# Shaping a nanobody against a TusA family sulfurtransferase

A glutamate sits midway along a largely hydrophobic strand of this target, a TusA family sulfurtransferase from Alphaproteobacteria. That strand and the nearby helices form the site for a nanobody. The structures and verdicts here all come from computation, with no affinity measured.

Target sequence: MIENSDQQRALLAHQTLDISHESCPMTFVRTRLALDRLPIGQVLLVLLQGAEPIANVPRASASLGHEIVEMALGSDGITRLWIRKSAPR

Starting nanobody: QVQLQESGGGLVQAGGSLKLSCTASGLTEGINRLGWFRQIARKKREFVASIGRRWPNTNYLDSVKGRFIISRDDAKNTLYLQMNSLKPEDTAVYYCAARESVRGRYEEEGYDYWGQGTQVTVSS

Predicted complex (target, then binder):
């Protein structure tokens, strides 16, 4: 059966958006634009820095109906956020 | 230093329920996912469930989905596994584990920190 499903879920991204040097509200504006252009089922990797975007971007993306696949603080101090595009309706 | 300690294991009849706990101390900021694994005798440890630390997205082994519920309580630094509708096949040593995200890529996996395990025995 699935013996190690976390390891089978490779975190691939179809697009990467680096907004680690931006502040709200532009961080979510750019994230939303990128998600709008992304085909359903594909994954956007967003690079984030700063407490405000880290709190706001995943929450706002989930509120639009997209799936937060993973969120991780890297050793480089950058927070990586993987968002799978869902049908927004 | 990171320390994980499981509790809540025991003997239970098939169809019963058990709730496992894992207390954690010393978690670094780089630890981004917490999980439960189990080891059935003479087999490799197998993944059971995981939950994200920064976003609480959950993953489950297909055979436990709908029966097991992973959760966490940040105020108590405790990870839980609610196990319902237990079957003899669920008999195993259950381990709590923590994964440190590394190097901006997630293709390089494995859990880095482990508890000592707690025995769950499901009798028919």

Numbering runs sequentially along each chain, without an antibody scheme. Substitutions are always in the binder, and each variant is built on and compared with the incumbent, the best design so far.

1. Can a variant with N to F at position 57 out-bind the starting design? N57, in CDR2, hydrogen-bonds to the backbone of target V69. No, it is predicted to fall far short, and no reliable pose emerges. Phenylalanine cannot make that bond and may be too bulky here.

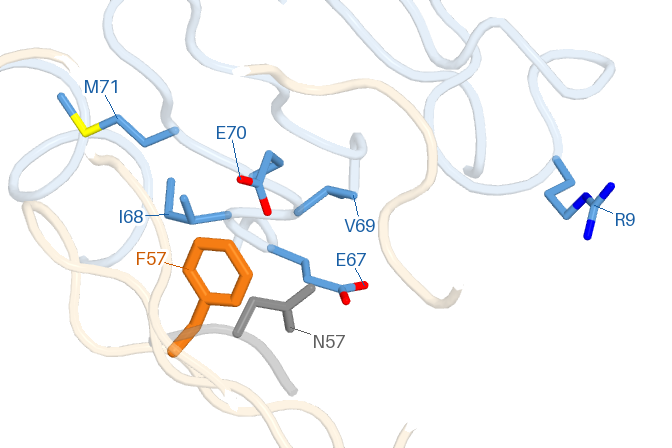
N to F at position 57 near target I68, V69 and E70, with the old side chain gray, the new one orange and target residues blue. Each close-up shows one of several predicted models, with close polar atoms joined by dashes; the text counts only contacts that most of the models share.

2. Is the binder improved by W to Y at position 55, N to I at 57 and E to Q at 109? W55 lies against target P58, R59, A62, I68 and M71, N57 bonds to V69, and E109 in CDR3 rests on Q7. It appears not; predicted binding worsens sharply. The binder shifts, Y55 loses R59 and A62, I57 trades the bond for packing along target residues 68 to 70, and Q109 disengages. Any of these could contribute.

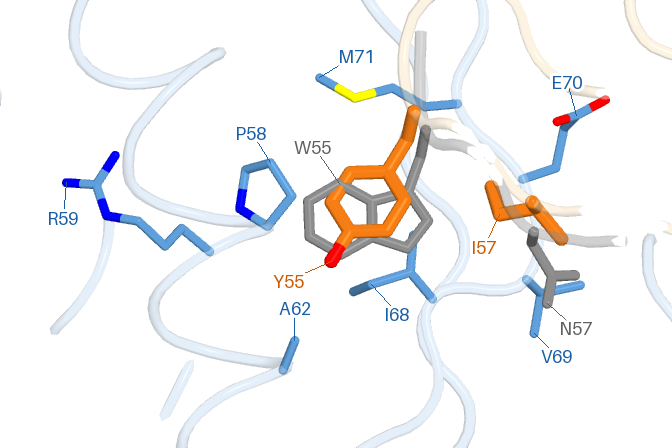
W to Y at position 55 and N to I at 57, with target P58, R59, A62 and I68 through M71.

3. What does R to T at position 54 do to binding? This CDR2 arginine leans on target M71 and L73. It greatly impairs predicted binding. The pose moves and threonine reaches only M71, suggesting that a short side chain covers too little of this greasy patch.

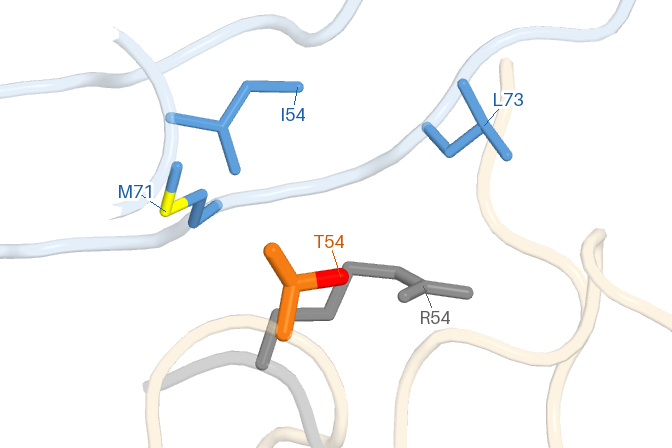
R to T at position 54 beside target M71 and L73.

4. Does N to P at position 32 reduce affinity? N32, in CDR1, sits against target A72 and hydrogen-bonds to the L73 backbone. Yes, predicted affinity decreases. Proline keeps the A72 contact but cannot donate a hydrogen bond. The binder resettles, with new bonds to the backbone of target I68, L11 and R9 that apparently fail to compensate.

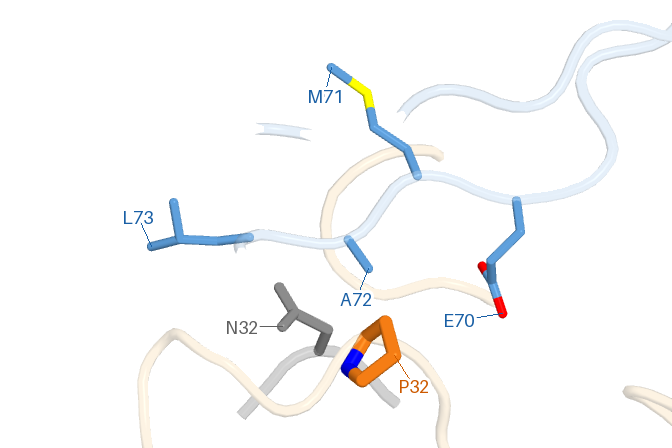
N to P at position 32 beside target A72 and L73.

5. Do N to M at position 57, N to L at 59 and Y to D at 106 hurt binding? Binder N57 and N59 hydrogen-bond to target V69 and D6 respectively, while Y106 in CDR3 has no lasting contact. Yes, they hurt modelled binding. In a shifted pose, M57 rests on V69, L59 meets Q7 and D106 grazes Q7. Losing both hydrogen bonds is a plausible cause.

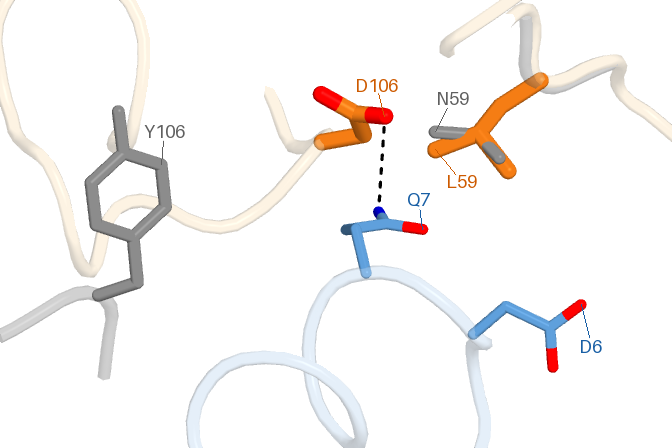
Y to D at position 106 and N to L at 59 near target D6 and Q7, with the old binder laid onto the new pose.

6. Can R to W at position 54 out-bind the incumbent? The arginine spans target M71 and L73. Yes, it is predicted to, and this variant becomes the incumbent. W54 contacts only M71, but the pose adjusts so that binder E29 meets L73 and N57 gains a bond to the I68 backbone. A broad aromatic ring probably suits methionine better than arginine or a small threonine does.

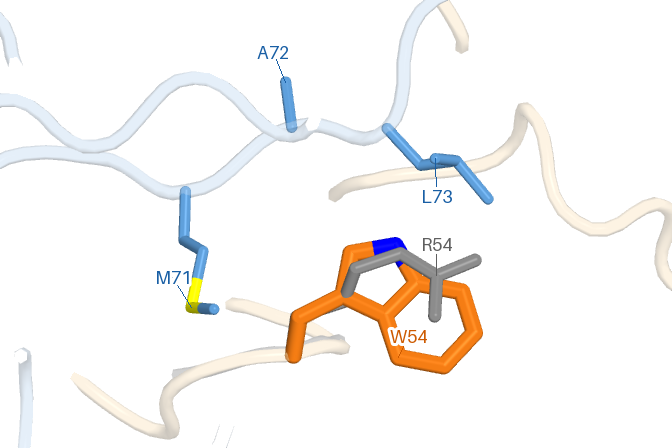
R to W at position 54 with target M71, A72 and L73.

7. Is the binder improved by G to V at position 30, R to K at 99 and G to K at 104? G30 in CDR1 brushes target L73; in CDR3, R99 forms a salt bridge with target E70 and G104 has no regular partner. It appears so; predicted binding improves, and all three carry forward. V30 skims L73, G74 and S75, while neither lysine holds a contact. Binder R105 gains a bond to the V69 backbone, and N57 loses its bond to I68. The gain cannot be assigned to any one substitution.

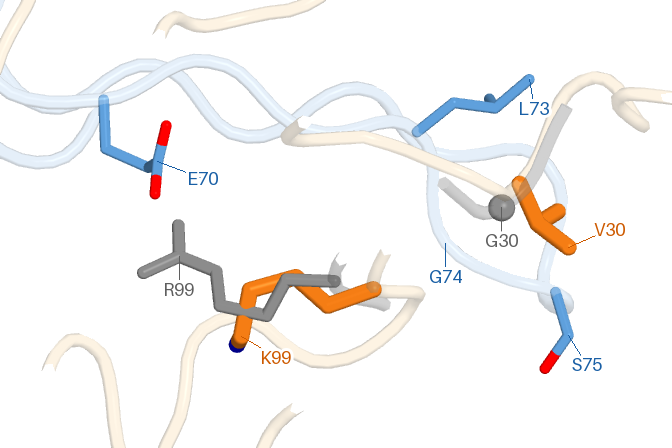
G to V at position 30 and R to K at 99, with target E70, L73, G74 and S75.

8. What do E to S at position 29, R to Y at 33 and Y to W at 106 do? In CDR1, E29 rests on target L73 and R33 forms a salt bridge with E70. Y106 now lies against target I2 and Q7, hydrogen-bonding to the latter. Together they severely impair predicted binding. S29 only grazes L73, Y33 meets E70 with a neutral hydrogen bond, and W106 disengages. Binder R105 also loses L11 and V69, so the damage looks widespread.

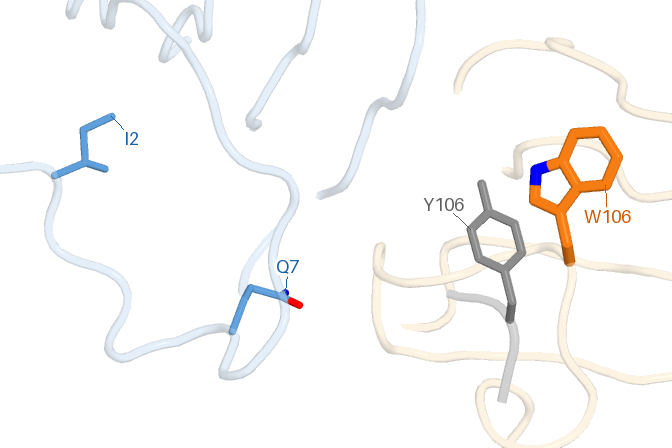
Y to W at position 106 near target I2 and Q7.

9. Do N to T at position 32, W to Y at 54 and Y to N at 106 reduce affinity? The old residues hold target A72 and L73, M71, and I2 and Q7, respectively. Yes, predicted affinity drops steeply. As the binder moves, T32 keeps A72 without the L73 bond, Y54 covers M71 and L73, N106 disengages, and R105 loses its V69 bond. The lost hydrogen bonds may outweigh the added packing.

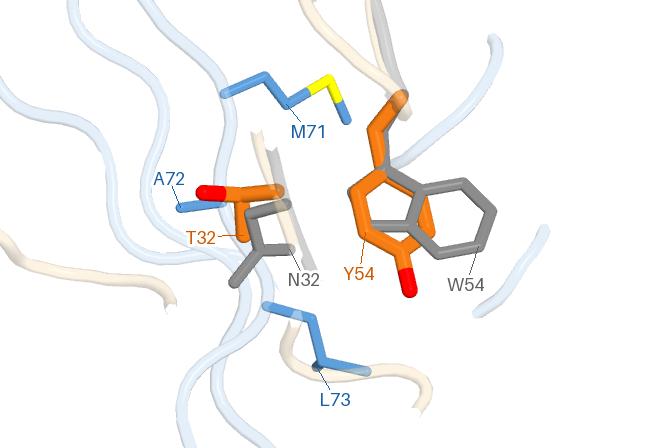
N to T at position 32 and W to Y at 54, with target M71, A72 and L73.

10. Do E to T at position 29, R to H at 33 and R to F at 105 hurt binding? E29 touches target L73, both arginines pair with E70, and R105 also contacts L11 and the V69 backbone. Yes, computed binding suffers. The pose changes: T29 keeps L73, H33 and N57 hydrogen-bond to E70, and F105 skims I2, Q7 and Q8. Leaving the glutamate without either positive partner is a likely cost.

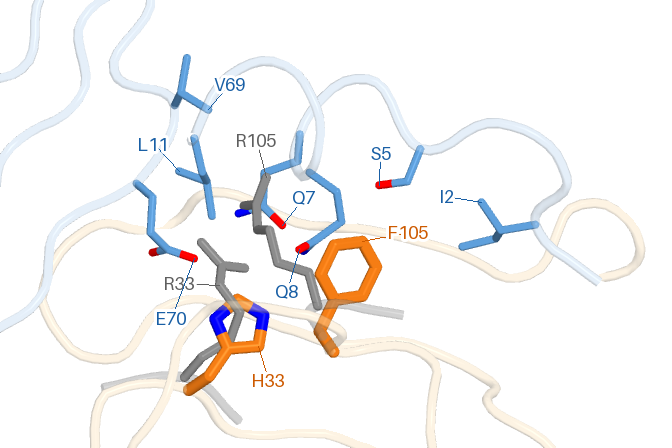
R to F at position 105 and R to H at 33, with target Q7, L11, V69 and E70.

11. Can Y to W at position 106, on its own, out-bind the incumbent? The tyrosine engages target I2 and Q7. No, it falls short in the prediction. Tryptophan finds no stable contact, the binder shifts, and R105 loses its V69 bond, though binder V102 picks up A72. The larger ring, lacking a hydroxyl, seems a poor fit.

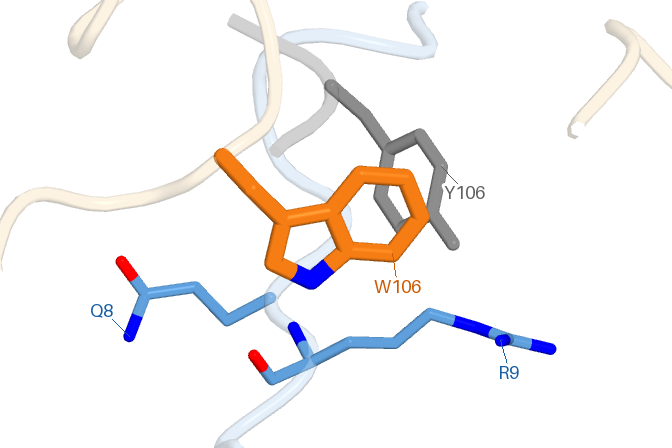
Y to W at position 106 near target Q8 and R9, with the old binder laid onto the new pose.

12. Is the binder improved by R to L at position 105? The arginine contacts target L11, the V69 backbone and E70. It appears not; predicted binding hardly changes, so the incumbent stays. L105 settles on Q7, and Y106 adds target N4. That packing may offset the losses, especially with R33 still available to E70.

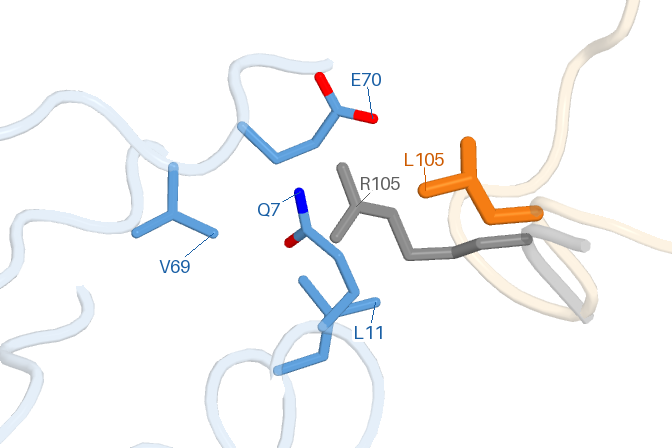
R to L at position 105 among target Q7, L11, V69 and E70.

13. What does Y to N at position 106 do by itself? Y106 offers target I2 and Q7 a ring and a hydrogen bond. It badly impairs predicted binding, leaving no dependable pose. Asparagine is polar too, but probably lacks the reach and packing surface.

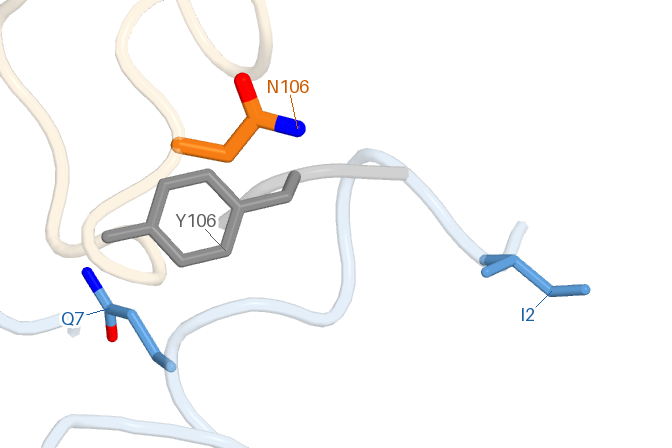
Y to N at position 106 near target I2 and Q7.

14. Does V to I at position 30 reduce affinity? Valine lightly touches target L73, G74 and S75. No, predicted affinity seems steady, and the incumbent remains. Isoleucine sits more firmly on L73 alone, suggesting that this edge accepts either branched side chain.

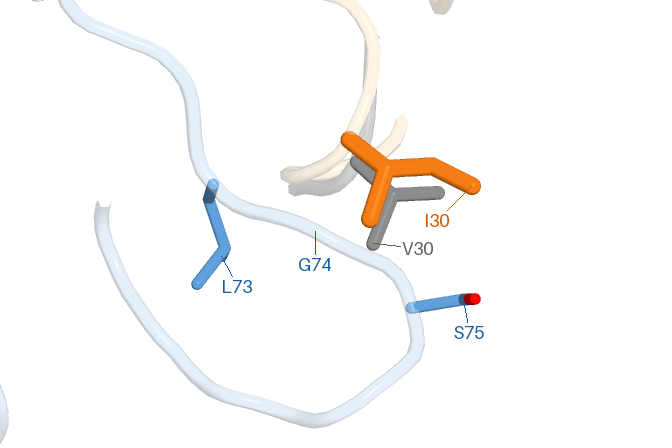
V to I at position 30 beside target L73, G74 and S75.

15. Do R to A at position 33, R to Y at 105 and Y to F at 106 hurt binding? The arginines pair with target E70, R105 also holds L11 and V69, and Y106 engages I2 and Q7. Yes, they hurt modelled binding greatly. In the altered pose, A33 loses contact, Y105 lies on L11 and E70, and F106 moves to A10. A new N57 bond to E70 apparently cannot replace both salt bridges and the Q7 bond.

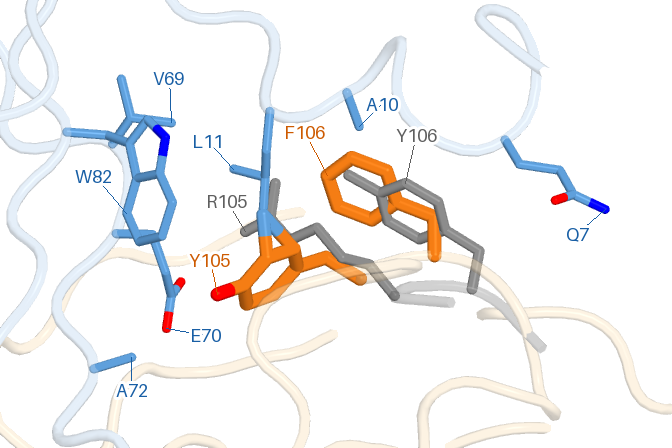
R to Y at position 105 and Y to F at 106, with target Q7, A10, L11 and E70.

16. Can W to I at position 55 out-bind the incumbent? The tryptophan bridges target helix residues P58, R59 and A62 and strand residues I68 and M71. No, it is predicted to fall far short. Isoleucine keeps only the strand contacts, so hydrophobicity without breadth seems insufficient.

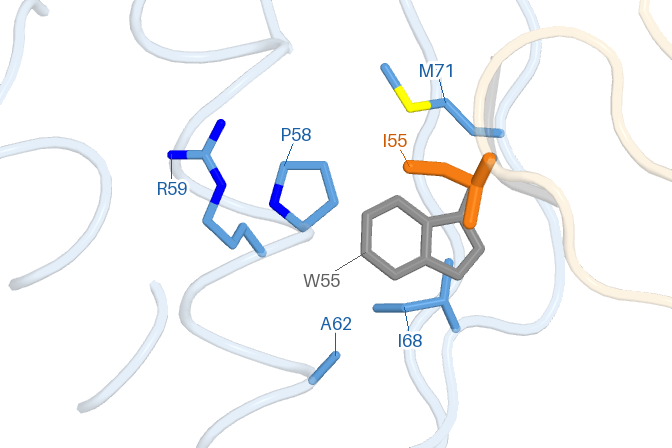
W to I at position 55 with target P58, R59, A62, I68 and M71.

The best design overall is variant 7, which has a confidently modelled interface and is predicted to bind better than the start. It carries G to V at position 30, R to W at 54, R to K at 99 and G to K at 104.

Final nanobody: QVQLQESGGGLVQAGGSLKLSCTASGLTEVINRLGWFRQIARKKREFVASIGRWWPNTNYLDSVKGRFIISRDDAKNTLYLQMNSLKPEDTAVYYCAAKESVRKRYEEEGYDYWGQGTQVTVSS

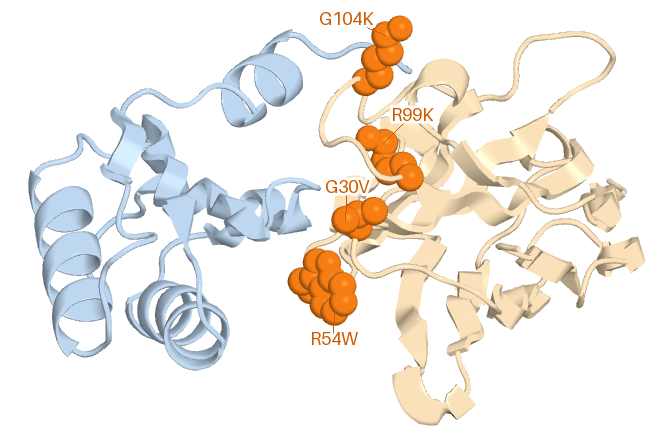
The final complex, with the target pale blue, the binder pale orange and side chains that differ from the start as orange spheres.

For this target, the predictions favor large aromatics in CDR2: binder W55 spanning helix and strand, and W54 on target M71. They favor asparagines at binder positions 32 and 57, bonding to the backbone of target L73 and V69, and tyrosine at 106 against target I2 and Q7. A positive partner for target E70 also looks useful, most plausibly R33, although that residue is never changed alone.

Position 30 accepts valine or isoleucine, and 105 accepts arginine or leucine. The predictions argue against small side chains at 54 or 55, proline at 32, phenylalanine at 57, tryptophan or asparagine at 106, and combinations that strip E70 of both its arginine partners.